# Shaping a minibinder against 4-carboxymuconolactone decarboxylase

The surface this binder covers on bacterial 4-carboxymuconolactone decarboxylase is largely nonpolar, built from helices that offer aliphatic and aromatic side chains. Acidic residues dot its border, and a loop rich in glycine and serine runs alongside.

Target sequence: MLEKNAVLDDLDLQIALKDINPKFGDFCTRVAGEAWGLPLIDQKTKALITIAVDVVNQDQVGSGSPFAAHVNMAMKQGATREEIEEILLFMCVYAGFNKAAGCFGVLNEILG

Starting binder, 71 residues: GRSISSSTRLAALAFAFSMVQGMADIDDNDEVRELLQMMLDYMDENMGDDPSDDARDLRRQMRSFLPRLSQ

The binder's first helix lies across the target's Leu13, Leu17, Phe24 and Pro66. Its second helix meets the target around Ile20 and Phe24, and its third follows the loop at Ser63 to Ser65. All structures and binding effects here come from a model's assessment of the interface, not from experiment. Each step is compared with the baseline, the best design up to that point, and substitutions always refer to the binder.

## Phe17Gln

Phe17Gln makes the predicted affinity much lower. Phe17, in the first helix, rests against the target's Pro66, and with glutamine the model cannot place the binder reliably. Aromatic rings stack well on proline, so a flexible polar amide is probably a poor replacement.

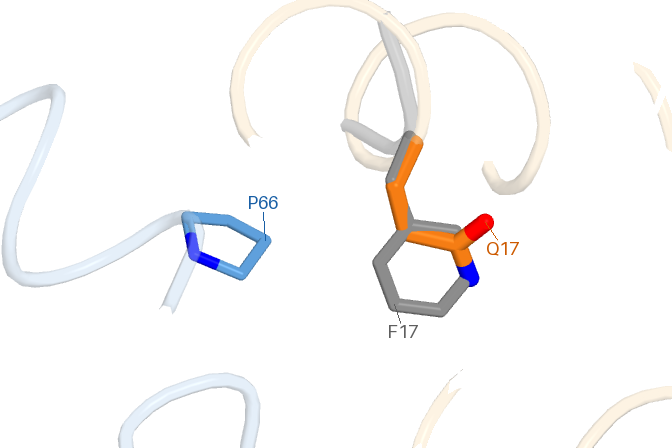
Phe17Gln beside the target's Pro66, with the old side chain in gray, the new one in orange and target residues in blue. Throughout, dashed lines are the polar contacts of just the one model drawn; a bond that most other predictions lack is treated as absent in the text.

## Ile4Phe, Arg9Ile and Tyr42Phe

With Ile4Phe, Arg9Ile and Tyr42Phe together, predicted affinity decreases. All three original residues lie near the target's Asp19: Ile4 leans on it and on Ile15 and Ala16, Arg9 grazes it, and Tyr42 hydrogen-bonds to it while touching Ile20. The variant has no dependable pose. Removing a hydroxyl and a positive charge may leave the carboxylate short of partners, though no single substitution can be blamed.

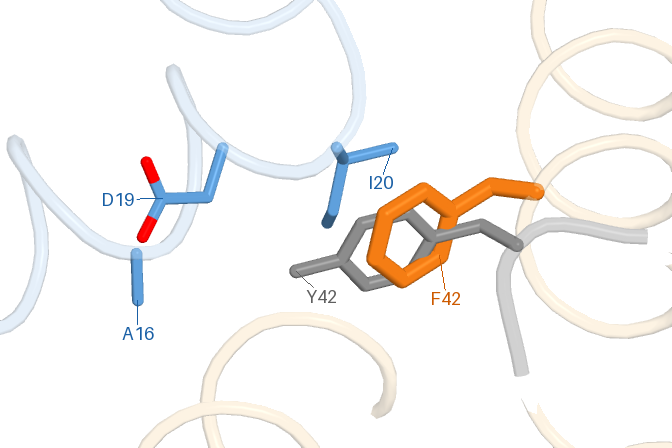
Tyr42Phe with the target's Ala16, Asp19 and Ile20.

## Arg2Gln

Arg2Gln leaves predicted affinity about the same. Neither side chain, in the binder's N-terminal loop, keeps hold of the target, so this charge seems to matter little. The starting design remains the baseline.

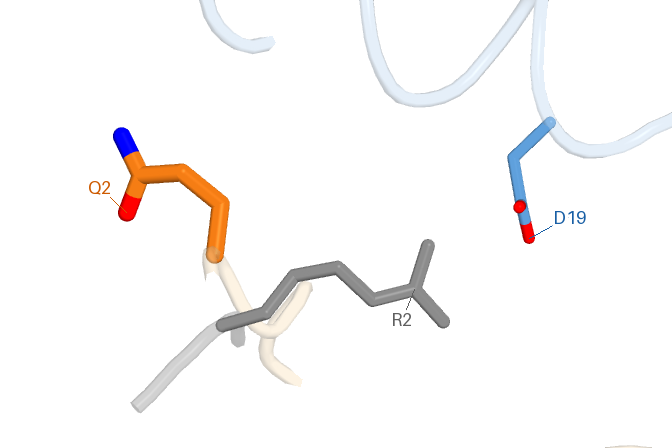
Arg2Gln with the target's Asp19.

## Gln61Asp

The Gln61Asp variant is less likely to bind, by the model. Gln61 reaches from the third helix to the target's Ser65, whereas the shorter, charged aspartate only brushes Val61. The binder's Leu10 gains contact with Gly64, but its Asp54 loses a hydrogen bond to Ser63. The target loop seems to suit the longer, neutral side chain.

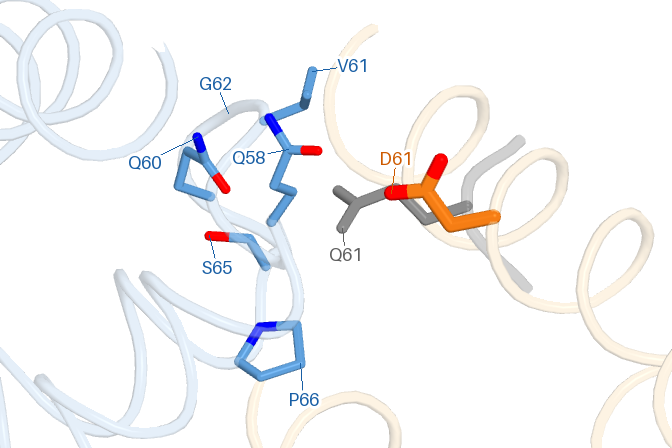
Gln61Asp among the target's Gln58, Gln60, Val61, Gly62, Ser65 and Pro66.

## Phe17Trp

Phe17Trp lowers predicted affinity. The phenyl ring's contact with the target's Pro66 gives way to an uncertain pose. Since tryptophan is aromatic too, the site apparently selects for size and shape as well as chemistry.

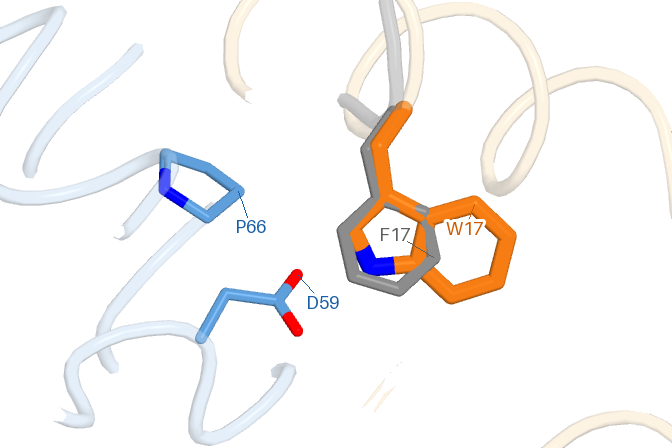
Phe17Trp with the target's Asp59 and Pro66.

## Arg9Gln

Predicted affinity also decreases with Arg9Gln. Arg9, in the first helix, only skims the target's Ala16 and Asp19, yet without it the model finds no convincing placement. Such light contact hardly explains the result, but attraction between the arginine and Asp19 may help orient the binder.

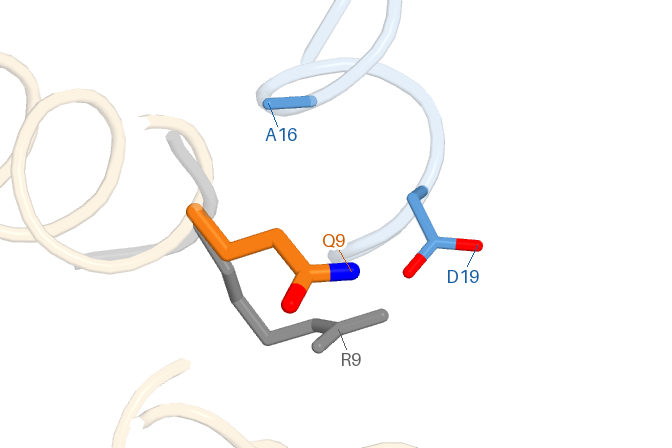
Arg9Gln near the target's Ala16 and Asp19.

## Ala11Tyr, Asp54Ala and Arg59Lys

Ala11Tyr, Asp54Ala and Arg59Lys together give a higher predicted affinity, and all three enter the baseline. Ala11 scarcely reaches the target's Ala69, while tyrosine extends from the first helix to lie against Leu13, Ala69 and Met73. In the third helix, Ala54 gives up the aspartate's hydrogen bond to Ser63, and position 59 stays clear of the target. The binder's Leu10 also meets Gly64, and its Met38 meets Ile20.

Covering that nonpolar patch with a ring is a plausible source of the gain, but Ala11Tyr is never tested alone.

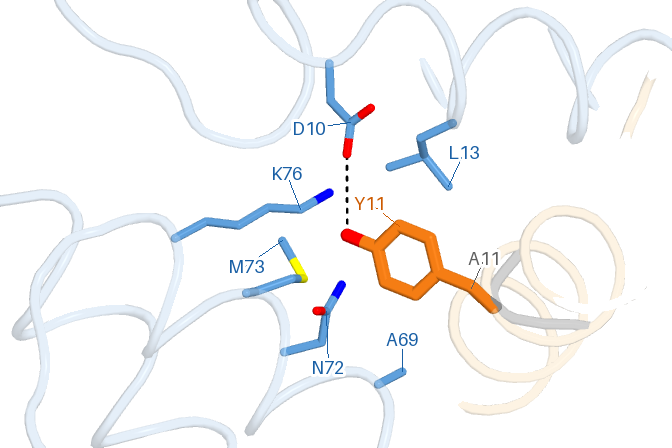
Ala11Tyr with the target's Asp10, Leu13, Ala69, Asn72, Met73 and Lys76.

## Ala14Ser, Ala16Ser and Phe17Tyr

Combining Ala14Ser, Ala16Ser and Phe17Tyr makes the design far less likely to bind, by the model. Ser14 touches the target's Ser65, in a stretch the alanine only grazed, while Ser16 and Tyr17 keep their predecessors' contacts with Phe24 and Pro66. The binder's Val20 gains Phe24, but its Asp57 and Gln61 let go of Gly62 and Ser65.

Each substitution adds a hydroxyl to the binding face. Burying these without good partners could be costly, and serine also favors a helix less than alanine does.

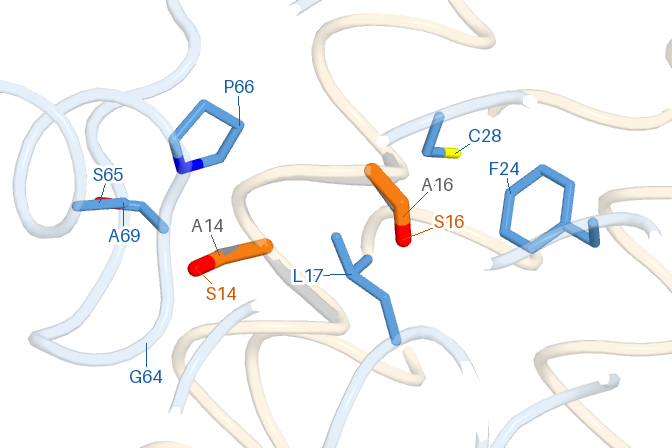
Ala14Ser and Ala16Ser with the target's Leu17, Phe24, Cys28, Gly64, Ser65, Pro66 and Ala69.

## Asp27Leu

With Asp27Leu, predicted affinity increases greatly, and the substitution is carried forward. Position 27 lies in the loop after the first helix and makes no lasting target contact as either residue. The differences appear elsewhere: the binder's Val20 settles against the target's Phe24, Gln21 hydrogen-bonds to Asp59, and Met39 leaves Phe24.

The effect therefore looks indirect. Leucine may change how the end of the helix sits, or losing a negative charge may ease the approach to an acidic target. The contacts do not decide between these ideas.

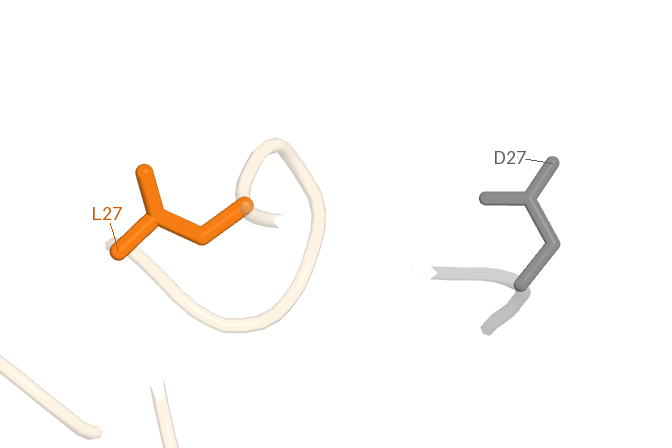
Asp27Leu, with the old binder laid onto the new pose and no target residue close enough to draw.

## Ala12Leu, Phe17Met and Met19Val

Predicted affinity is much lower with Ala12Leu, Phe17Met and Met19Val, all in the first helix. In the baseline, Ala12 fits against the target's Ala16 and Leu17, Phe17 covers Pro66, and Met19 reaches Cys28, Val31 and Ala32. The variant cannot be positioned with confidence. Every replacement is hydrophobic, which suggests that shape matters: leucine may crowd the helix, methionine lacks a flat ring, and valine lacks reach.

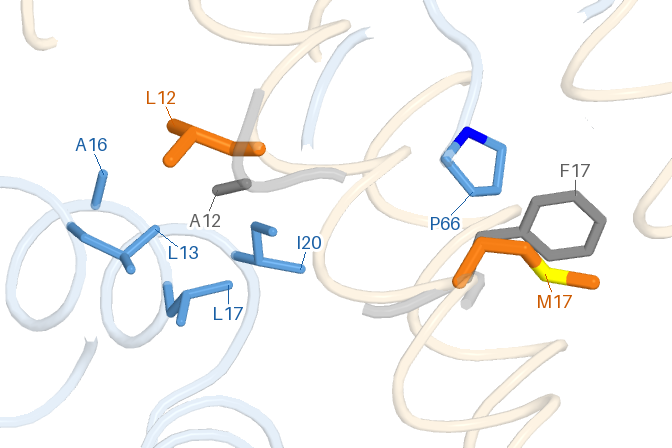
Ala12Leu and Phe17Met with the target's Leu13, Ala16, Leu17, Ile20 and Pro66.

## Asp53Lys

Asp53Lys makes no real difference to predicted affinity and is not kept. This third-helix position has no stable contact with either charge. Evidently, making the binder less negative does not help at every position.

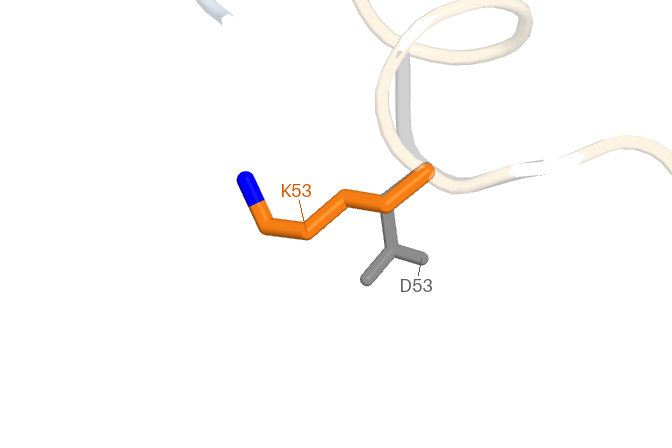
Asp53Lys, with no target residue near enough to draw.

## Phe15Val, Val20Met and Leu58Thr

The set Phe15Val, Val20Met and Leu58Thr decreases predicted affinity. Phe15 nestles among the target's Val7, Leu13, Leu17, Ala32 and Met73, of which valine retains only Leu13. Met20 loses the valine's contact with Phe24, and Thr58 trades nonpolar contact with Gly64 for a hydrogen bond to its backbone.

Elsewhere, the binder's Ala14 gains Pro66, but Ala16 leaves Phe24, Ala54 leaves Ser63, and Tyr11 loses a hydrogen bond that it makes to Asp10 in the baseline. The new interactions apparently cannot repay these losses.

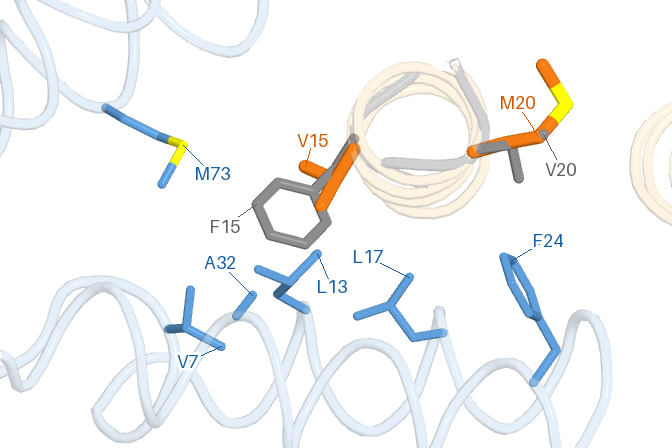
Phe15Val and Val20Met with the target's Val7, Leu13, Leu17, Phe24, Ala32 and Met73.

## Ala12Val, Met19Leu and Ala54Lys

A binder carrying Ala12Val, Met19Leu and Ala54Lys is less likely to bind, by the model. Val12 adds the target's Leu13 to the alanine's contacts, Leu19 keeps Cys28 and Ala32 but misses Val31, and Lys54 stays against Ser63.

The binder's Met39 regains Phe24, but its N-terminal region loosens: Ile4 leaves Ile15, Thr8 leaves Asp12, and the salt bridge that Arg9 makes with Asp19 in the baseline disappears. Extra bulk at position 12 may lift this end of the helix, although the other substitutions could contribute.

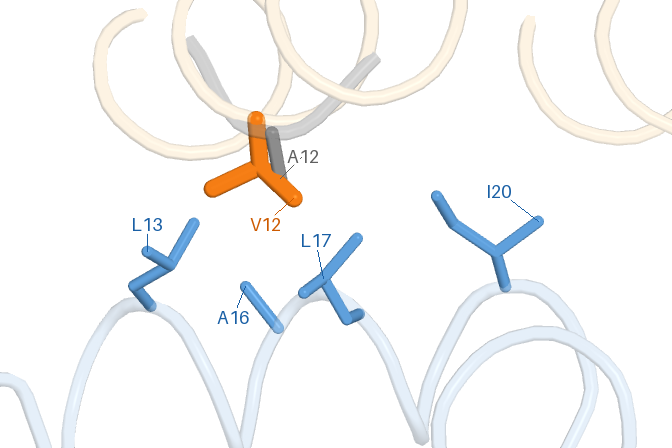
Ala12Val against the target's Leu13, Ala16, Leu17 and Ile20.

## Tyr11Phe, Ala12Gly and Phe15Leu

Tyr11Phe, Ala12Gly and Phe15Leu together lower predicted affinity. Phe11 preserves the tyrosine's nonpolar contacts but cannot hydrogen-bond to the target's Asp10. Gly12 only grazes the surface that alanine fitted. Leu15 keeps Leu13 and Met73 but shifts toward Ala69 and His70, abandoning Val7, Leu17 and Ala32. The binder's Ile4 and Met38 also lose Asp19 and Ile20, respectively. Each substitution trims a side chain, probably leaving a looser fit.

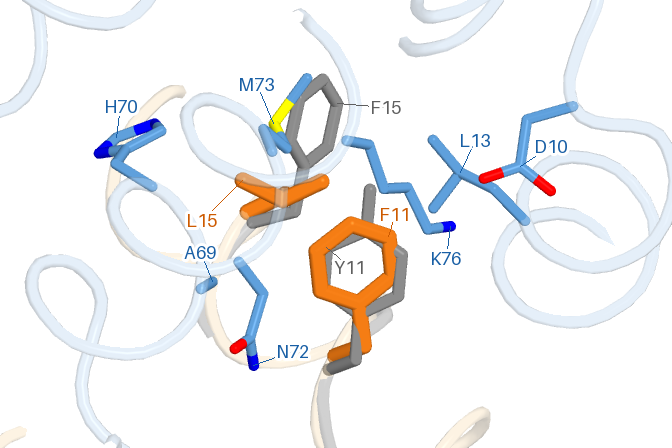
Phe15Leu and Tyr11Phe with the target's Asp10, Leu13, Ala69, His70, Asn72, Met73 and Lys76.

## Arg9Gln, Ala54Pro and Asp57Phe

Predicted affinity decreases with Arg9Gln, Ala54Pro and Asp57Phe. Glutamine reduces the salt bridge with the target's Asp19 to a glancing touch, in keeping with its earlier cost alone. Pro54 and Phe57 retain contact with Ser63 and Val61.

The binder's Ala14 gains Pro66 and Met39 gains Phe24, but Met38 leaves Ile20, Leu58 leaves Gly64, and Gln61 loses its hydrogen bond to the backbone of Val61. Proline may add to the damage by disturbing the third helix.

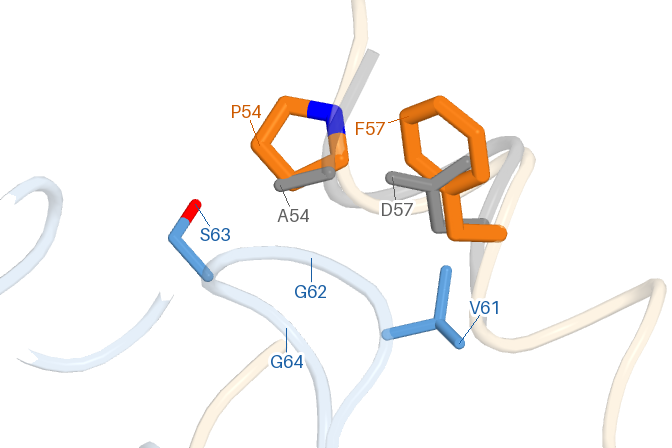
Asp57Phe and Ala54Pro along the target's Val61, Gly62, Ser63 and Gly64.

## Ile4Leu

After Ile4Leu, predicted affinity is essentially unchanged. Both isomers reach from the N-terminal loop to the target's Ile15, Ala16 and Asp19, so this edge seems indifferent to where the side chain branches. The baseline keeps isoleucine.

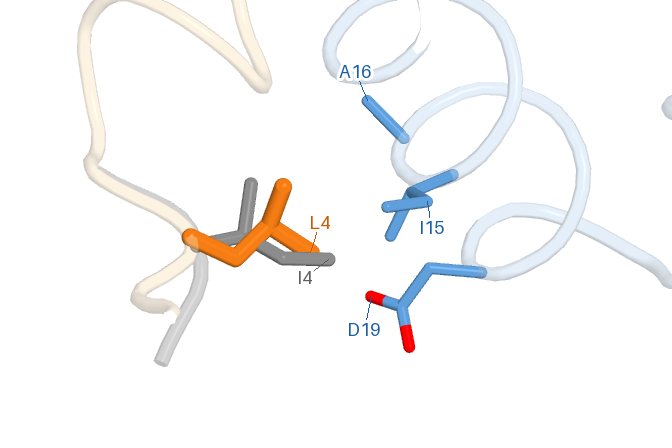
Ile4Leu with the target's Ile15, Ala16 and Asp19.

## The resulting design

The best design carries Ala11Tyr, Asp27Leu, Asp54Ala and Arg59Lys. Its predicted affinity is far higher than that of the starting binder, and the model is confident of its interface.

Final sequence: GRSISSSTRLYALAFAFSMVQGMADILDNDEVRELLQMMLDYMDENMGDDPSDAARDLKRQMRSFLPRLSQ

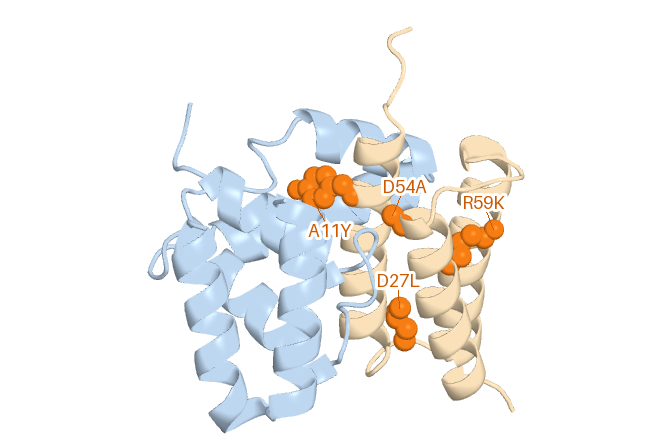
The whole final complex, with the target in pale blue, the binder in pale orange and side chains that differ from the start as orange spheres.

## What this target wants from a binder

The predictions favor a closely fitted, nonpolar first helix. Phe17 against the target's Pro66 is best supported, since both single replacements lower predicted affinity. Combined substitutions also point to large rings at binder positions 11 and 15, alanine at 12 and 16, a long methionine at 19, and valine at 20 beside the target's Phe24. The second helix adds nonpolar cover there through Leu35 and Met38.

Around this core, the model favors specific polar partners: the binder's Arg9 and Tyr42 for the target's Asp19, Tyr11 for Asp10, Gln21 for Asp59, and Gln61 for the backbone of Val61. Of these, only Arg9 and Gln61 are tested singly. Away from direct contact, leucine is strongly preferred to aspartate at binder position 27, while positions 2 and 53 tolerate the changes tried, and position 4 accepts leucine.

The predictions argue against replacing Phe17, neutralizing Arg9 or putting aspartate at position 61. More tentatively, they discourage shrinking Phe15 or Met19, changing the size of Ala12, and adding hydroxyls at binder positions 14, 16 and 17.